# Designing a nanobody against a Penicillium hemerythrin-like protein

The target is a hemerythrin-like domain-containing protein from Penicillium, possibly just one domain of it. The site is mostly helical, mixing hydrophobic side chains with polar and charged ones.

Target sequence: MVHISEAIKSDHEKMQSYYNAIVSSKDADEQTRIQKEFIWELTRYTVSEELVVHPVMEEFLPDGMAIADKDRHEHFTIKKRLDAFQSLHSSDPRFLPTIKRLMDDLAKSFHDVETIDLPKLENHITSDESEQLAYSLQRAKVFVPSNSHPSVPTKPLYETVAELITAPFENLQGLLPTWSEDEPDPKPPE

Starting nanobody: QVQLVESGGSLVQPGGSLRLSCAASGRIIVVQAIGWFRQAPGKEREFVAAIFRNVDITNYADSAKGRFTLSRDNTKNTVYLQMNSLKPDDTAVYYCAAILVFDLSSSPEDYAYWGQGTQVTVSS

Predicted structure:
């Protein structure tokens, strides 16, 4: 079973790996496929963190409101850059500069989360609570309130979550349903 | 390690309104949602509604839609069930329950912690 710190670090490594694959690729079709994966995983990461992790930090850490406010501001910037990036073809001269700028912002955020925020959180929770949060994090990534159980009405969670996290880009919402319908799901971390 | 306490149940006339409260305490850090269930005499426990602890996303049973509304006050760790247009069929013991996974499940088996219940009676 995985602790919340390990789950989040794994997500950061996955996004770094997609970035590295995009910038090293010489094949435009490969770059486009990996671009879609990167956008999908980054969106799932930011949404799941805001639903599961931020409320816990805000409620239980001494400086939790400041941590959550900083991260919300960073997420707003990330969503704007992601919107710009998702509209670019791999042949556009802005393609690589745009993802590089996005990844520069992400790397700063990932570093602070891994070295400051996550150690504080782990010190305030038990091992069992950390594992339960990690499970909830994974659950939130694929959550639509009614889609995980056949007896519950099916309404797209993403429309509601996008409004709650004040995302200015409706394009991001459209990408999520399309990609999950047409592409094989990436393998979950074991 | 999570305690749930319901309050607000009483006797009301048909067409009346009632607000139930569910106060949570203890190690609530892992609680993802609060659900309301009800049980009439001789019947199985029935899902009423559920709300996530940290976002305003809800799931309502068909019998509750349009008449019942969930809300929450996280400064008090309390979820409210506003019940309007009450009918005799709404007579039951109402239970709140906590689920530890990120889901608004309608299945009582998925909920880890339960309150003691509060009686709602709708009769003339």
């Amino acid at each position: 079973m995985v602790h919340i710190s390990e789950a989040i670090k794994s997500d950061h490594e996955k996004m770094q790996s997609y970035y590295n694959a995009i910038v090293s690729s010489k094949d435009a079709d490969e770059q486009t496929r990996i671009q879609k994966e990167f956008i999908w995983e980054l969106t799932r990461y930011t949404v799941s963190e805001e639903l599961v992790v931020h409320p816990v930090m805000e409620e239980f850490l001494p400086d939790g409101m400041a941590i959550a406010d900083k991260d919300r501001h960073e997420h707003f910037t990330i969503k704007k850059r992601l919107d710009a990036f998702q509209s670019l073809h791999s042949s556009d001269p802005r393609f690589l500069p745009t993802i590089k700028r996005l990844m520069d912002d992400l790397a700063k955020s990932f570093h602070d989360v891994e070295t400051i925020d996550l150690p504080k959180l782990e010190n305030h929770i038990t091992s069992d609570e950390s594992e339960q949060l990690a499970y909830s994090l994974q659950r939130a990534k694929v959550f639509v309130p009614s889609n995980s159980h056949p007896s519950v009405p099916t309404k797209p969670l993403y429309e509601t979550v996008a409004e709650l996290i004040t995302a200015p880009f409706e394009n991001l919402q459209g990408l999520l349903p399309t990609w999950s319908e047409d592409e094989p799901d990436p393998k979950p971390p074991e | 390690q999570v305690q749930l306490v319901e309050s607000g149940g009483s006797l009301v006339q048909p067409g009346g309104s009632l607000r139930l409260s569910c106060a949570a305490s203890g190690r609530i850090i892992v609680v993802q949602a609060i659900g309301w269930f009800r049980q009439a005499p001789g019947k199985e426990r029935e899902f009423v509604a559920a709300i996530f602890r940290n976002v305003d996303i809800t799931n309502y049973a068909d019998s509750a839609k349009g008449r019942f509304t969930l809300s929450r006050d996280n400064t008090k760790n309390t979820v409210y069930l506003q019940m309007n247009s009450l009918k005799p069929d709404d007579t039951a013991v109402y239970y709140c329950a906590a689920i530890l996974v990120f889901d608004l499940s309608s299945s009582p088996e998925d909920y880890a912690y339960w309150g003691q219940g509060t009686q709602v009676t709708v009769s003339s």

All structures and binding effects here come from computation rather than measurement. Numbering is sequential along each chain, not an antibody scheme. Every mutation is in the nanobody, and each mutant is compared with the template, the best design so far.

## 1. What do Phe102 to Ile and Ser106 to Thr do?

Prediction: Binding is weaker. In CDR3, Phe102 lies against target Leu51, Val52, Ser136, Arg139, Ala140 and Phe143, while Ser106 has no steady partner. The mutant cannot be placed reliably, and the two effects cannot be separated.

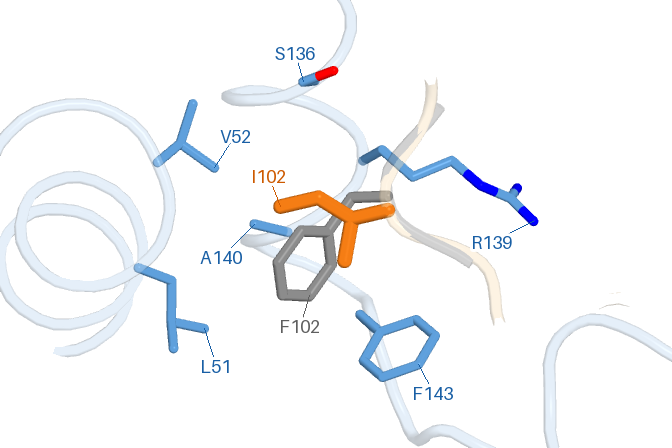
Phe102 to Ile near Leu51, Val52 and Phe143, overlaid on the earlier pose, with the old side chain gray, the new orange and target residues blue. Dashes in these pictures mark polar contacts in a single prediction; some don't hold up in repeat predictions, and the text doesn't count them.

## 2. How do Ile57 to Lys and Ser107 to Gly fare?

Prediction: The pair is expected to reduce affinity. Neither Ile57 (CDR2) nor Ser107 (CDR3) steadily touches the target, and the mutant's pose is uncertain, so contacts offer no explanation.

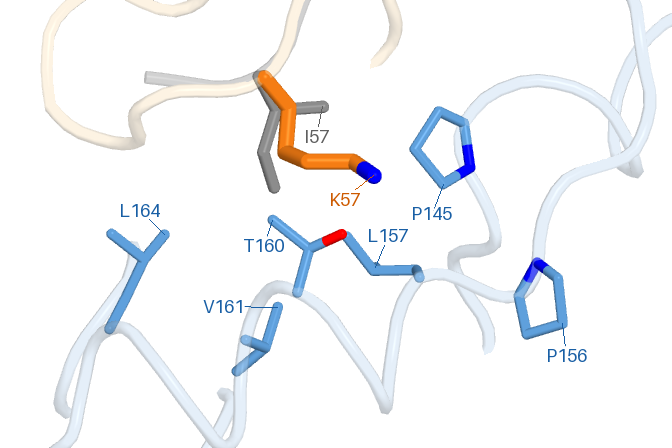
Ile57 to Lys, overlaid on the earlier pose, near target Thr160, Val161 and Leu164.

## 3. What about Val30 to Glu with Asp56 to His?

Prediction: The modelled interface deteriorates. Val30 in CDR1 rests on target Glu129 and Gln132; Asp56 in CDR2 makes no lasting contact. No dependable pose emerges, though a new carboxylate beside Glu129 might be repelled.

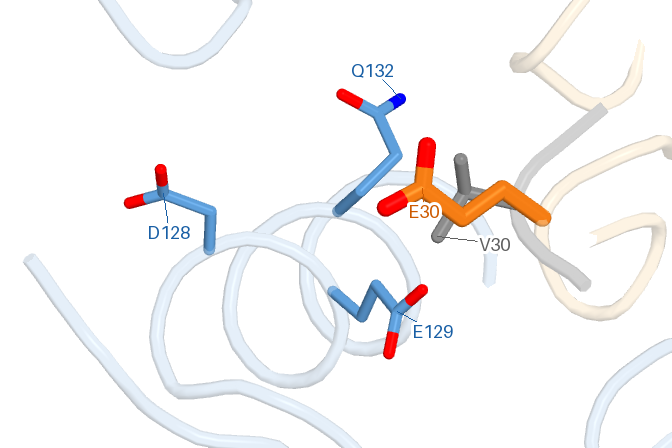
Val30 to Glu beside target Asp128, Glu129 and Gln132.

## 4. What does Val30 to Ala do?

Prediction: It is expected to enhance affinity. Alanine keeps the contact with target Gln132 and gives up Glu129, suggesting that a small, uncharged side chain suits this polar spot. This mutant becomes the template.

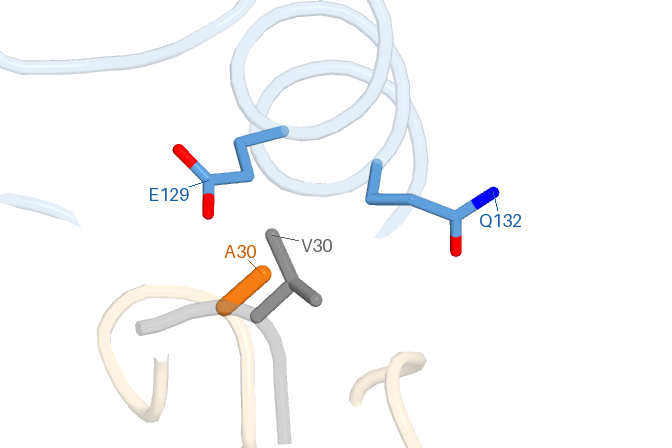
Val30 to Ala beside target Glu129 and Gln132.

## 5. How does Phe102 to Ile fare alone?

Prediction: Binding is much weaker. The template's Phe102 contacts target Leu51, Val52, Ser136 and Ala140, with backbone hydrogen bonds to Ser136 and Arg139. The mutant has no reliable pose; shorter, branched isoleucine probably cannot fill the ring's space.

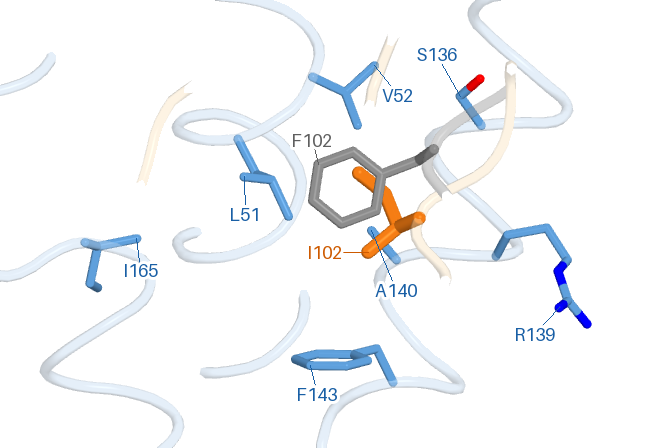
Phe102 to Ile among target Leu51, Val52, Ser136 and Ala140.

## 6. What follows from Ala30 to Val and Arg53 to Trp?

Prediction: Together they are strongly deleterious, and the pose becomes uncertain. Valine undoes the earlier gain beside target Gln132, while tryptophan cannot reproduce the salt bridge from CDR2's Arg53 to target Glu59. Both may contribute.

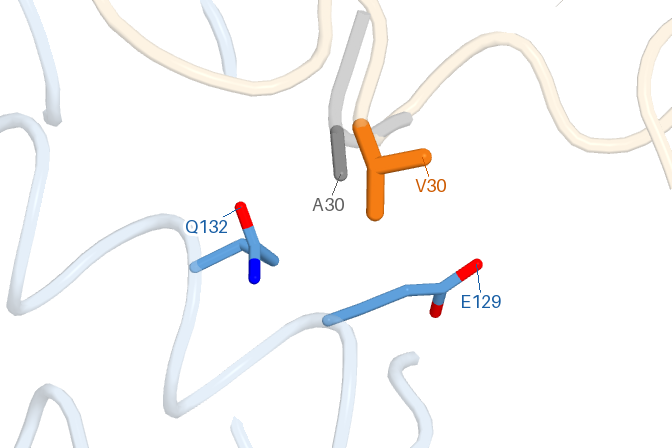
Ala30 to Val, overlaid on the earlier pose, near target Glu129 and Gln132.

## 7. What happens with Arg53 to Lys and Asn54 to Leu?

Prediction: The modelled interface deteriorates. In the template, Arg53 pairs with target Glu59 and Asn54 leans on Pro55. Lysine preserves the charge, yet the mutant finds no convincing pose; either mutation could be responsible.

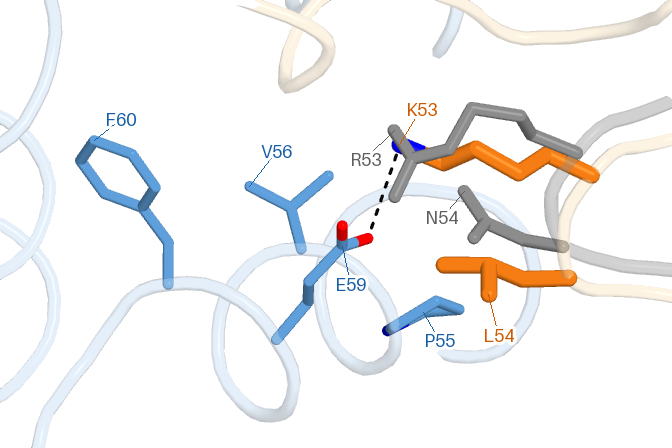
Arg53 to Lys and Asn54 to Leu near target Pro55 and Glu59.

## 8. What do Ile28 to Thr and Asn54 to Tyr do?

Prediction: The modelled interface improves greatly. Tyr54 keeps the contact with target Pro55 and adds a hydrogen bond to Glu59, while CDR1's Thr28 only grazes Phe60, which isoleucine pressed against. The ring may suit proline's surface, but the pose also shifts, so credit cannot be assigned. Both mutations join the template.

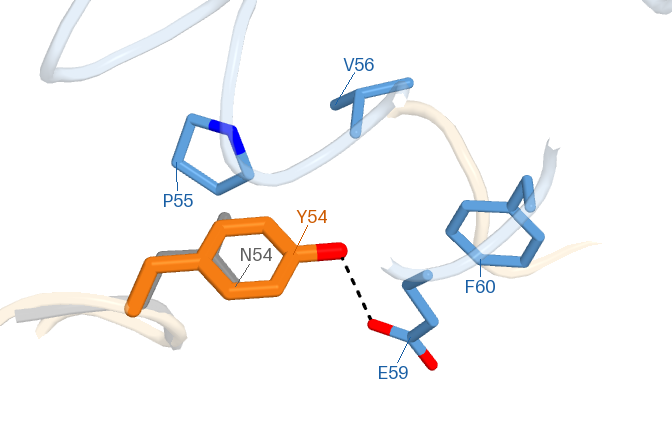
Asn54 to Tyr near target Pro55 and Glu59, with the old binder overlaid on the new pose.

## 9. How do Phe52 to Arg and Tyr54 to Phe fare?

Prediction: They are expected to reduce affinity sharply, and placement becomes unreliable. Phenylalanine lacks the hydroxyl that Tyr54 offers target Glu59. Phe52 in CDR2 has no steady partner here, but introducing a charge could disturb the loop.

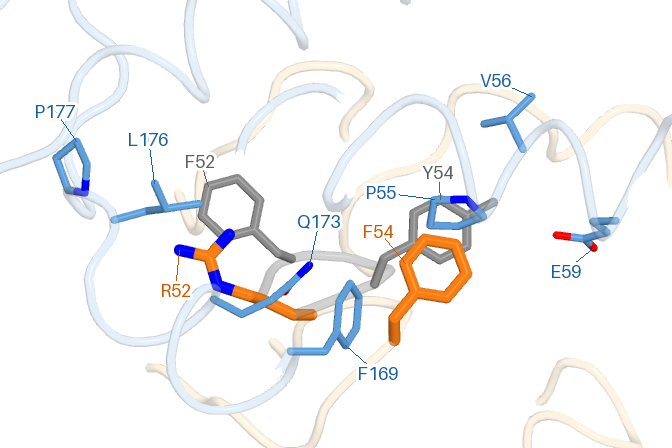
Phe52 to Arg and Tyr54 to Phe, with target Pro55, Glu59 and Phe169.

## 10. What about Tyr54 to His?

Prediction: The mutation is roughly neutral. Histidine still lies on target Pro55, although the hydrogen bond to Glu59 disappears, as does nanobody Arg53's contact with Phe60. Neither interaction therefore seems essential. The template keeps tyrosine.

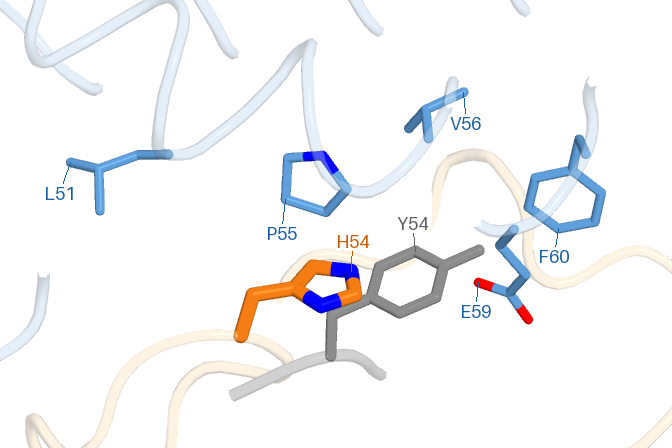
Tyr54 to His near target Pro55, Glu59 and Phe60.

## 11. What follows from Leu100 to Phe and Phe102 to His?

Prediction: Binding is far weaker, with no trustworthy pose. In CDR3, Leu100 contacts target Gln132 and makes a backbone hydrogen bond to Ser136. A bulkier ring may crowd that spot, and polar histidine may poorly suit Phe102's largely hydrophobic surroundings.

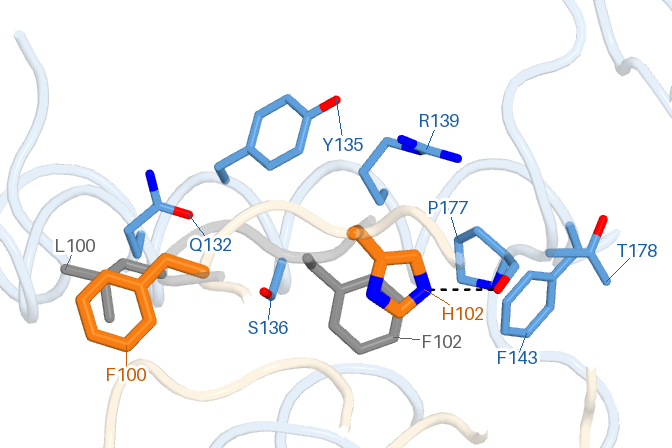
Leu100 to Phe and Phe102 to His near target Gln132, Ser136 and Phe143.

## 12. What does Phe52 to Gly do?

Prediction: It is deleterious. Neither residue steadily contacts the target, but the pose shifts and nanobody Arg53 leaves target Phe60. That contact was dispensable in mutant 10, so the ring may instead matter by supporting the loop's shape.

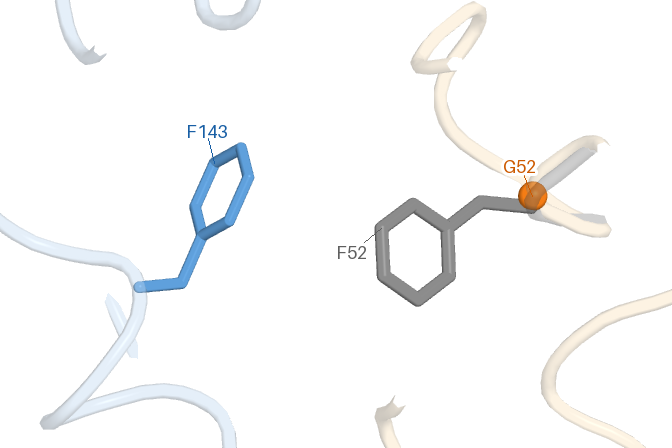
Phe52 to Gly, with target Phe143.

## 13. How do Val101 to Ile and Phe102 to Pro fare?

Prediction: The modelled interface deteriorates severely, leaving the pose unresolved. Val101 in CDR3 normally rests on target Tyr135. Proline removes the neighbouring Phe102 ring and constrains a backbone that hydrogen-bonds to target Ser136, a plausible but unisolated cause.

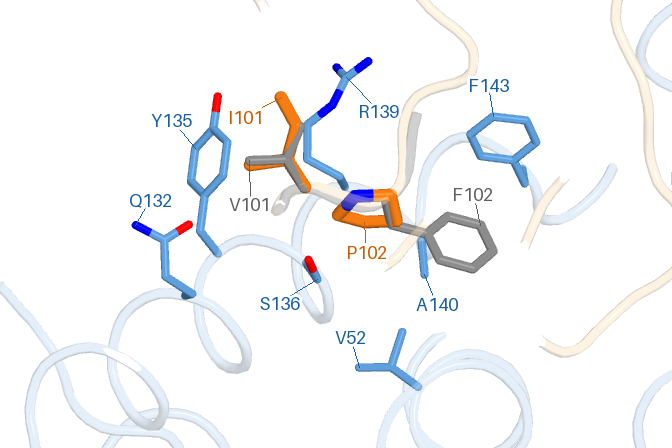
Val101 to Ile and Phe102 to Pro, overlaid on the earlier pose, near target Tyr135, Ser136 and Phe143.

## 14. What happens with Val55 to Ile and Ile99 to Leu?

Prediction: The pair is beneficial. In CDR2, Val55 only brushes target Leu51, whereas the longer isoleucine nestles against Leu51 and Leu164. CDR3 position 99 has no steady contact either way. Better hydrophobic packing is a likely explanation, though neither mutation is tested alone. Both enter the template.

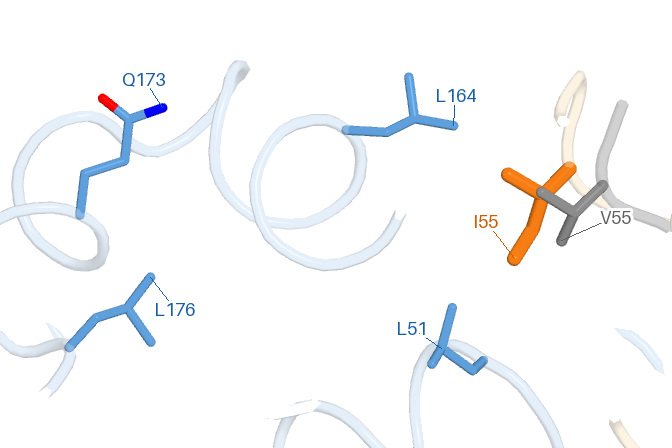
Val55 to Ile near target Leu51 and Leu164.

## 15. What do Thr28 to Trp and Leu100 to Asp do?

Prediction: Binding is much weaker. Trp28 skims target Glu59 rather than Phe60. Asp100 hydrogen-bonds to target Gln132 but loses leucine's packing and the backbone bond to Ser136. Nanobody Arg27 gains contacts with target His124 and Glu129, apparently too little to compensate.

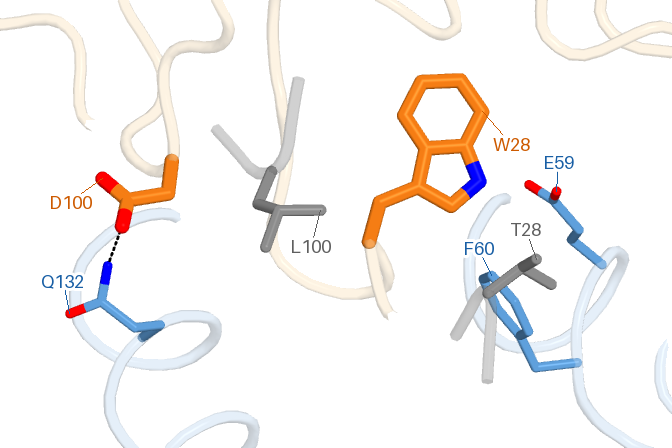
Thr28 to Trp and Leu100 to Asp near target Glu59, Phe60 and Gln132.

## What does this target want from a binder?

The best design is mutant 14, carrying Ile28 to Thr, Val30 to Ala, Asn54 to Tyr, Val55 to Ile and Ile99 to Leu. Its interface is confidently modelled, and its predicted binding is far stronger than the starting nanobody's.

Final nanobody: QVQLVESGGSLVQPGGSLRLSCAASGRTIAVQAIGWFRQAPGKEREFVAAIFRYIDITNYADSAKGRFTLSRDNTKNTVYLQMNSLKPDDTAVYYCAALLVFDLSSSPEDYAYWGQGTQVTVSS

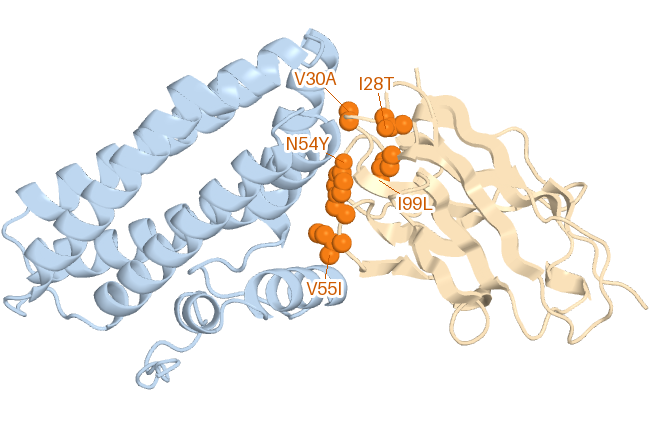
The final complex, with the target pale blue, the nanobody pale orange and mutated side chains as orange spheres.

In CDR3, the predictions favor aromatic Phe102 against target Leu51, Val52, Ala140 and Phe143, flanked by aliphatic Leu100 on Gln132 and Val101 on Tyr135. In CDR2, they favor tyrosine or histidine at 54 over target Pro55, and Ile55 reaching Leu51 and Leu164, with Ile57 also contacting Leu164. In CDR1, small Ala30 is preferred beside target Gln132, while the unmutated Ile29 covers Val56, Phe60 and Ile125.

Three salt bridges complete the modelled interface: nanobody Arg27, Arg53 and Asp103 pair with target Glu129, Glu59 and Arg139, respectively.

The clearest changes to avoid are Phe102 to Ile and Phe52 to Gly, each predicted to be deleterious alone. Replacing Arg53 or Leu100, or putting an acid at position 30, also looks unfavorable, though that evidence comes only from paired mutations.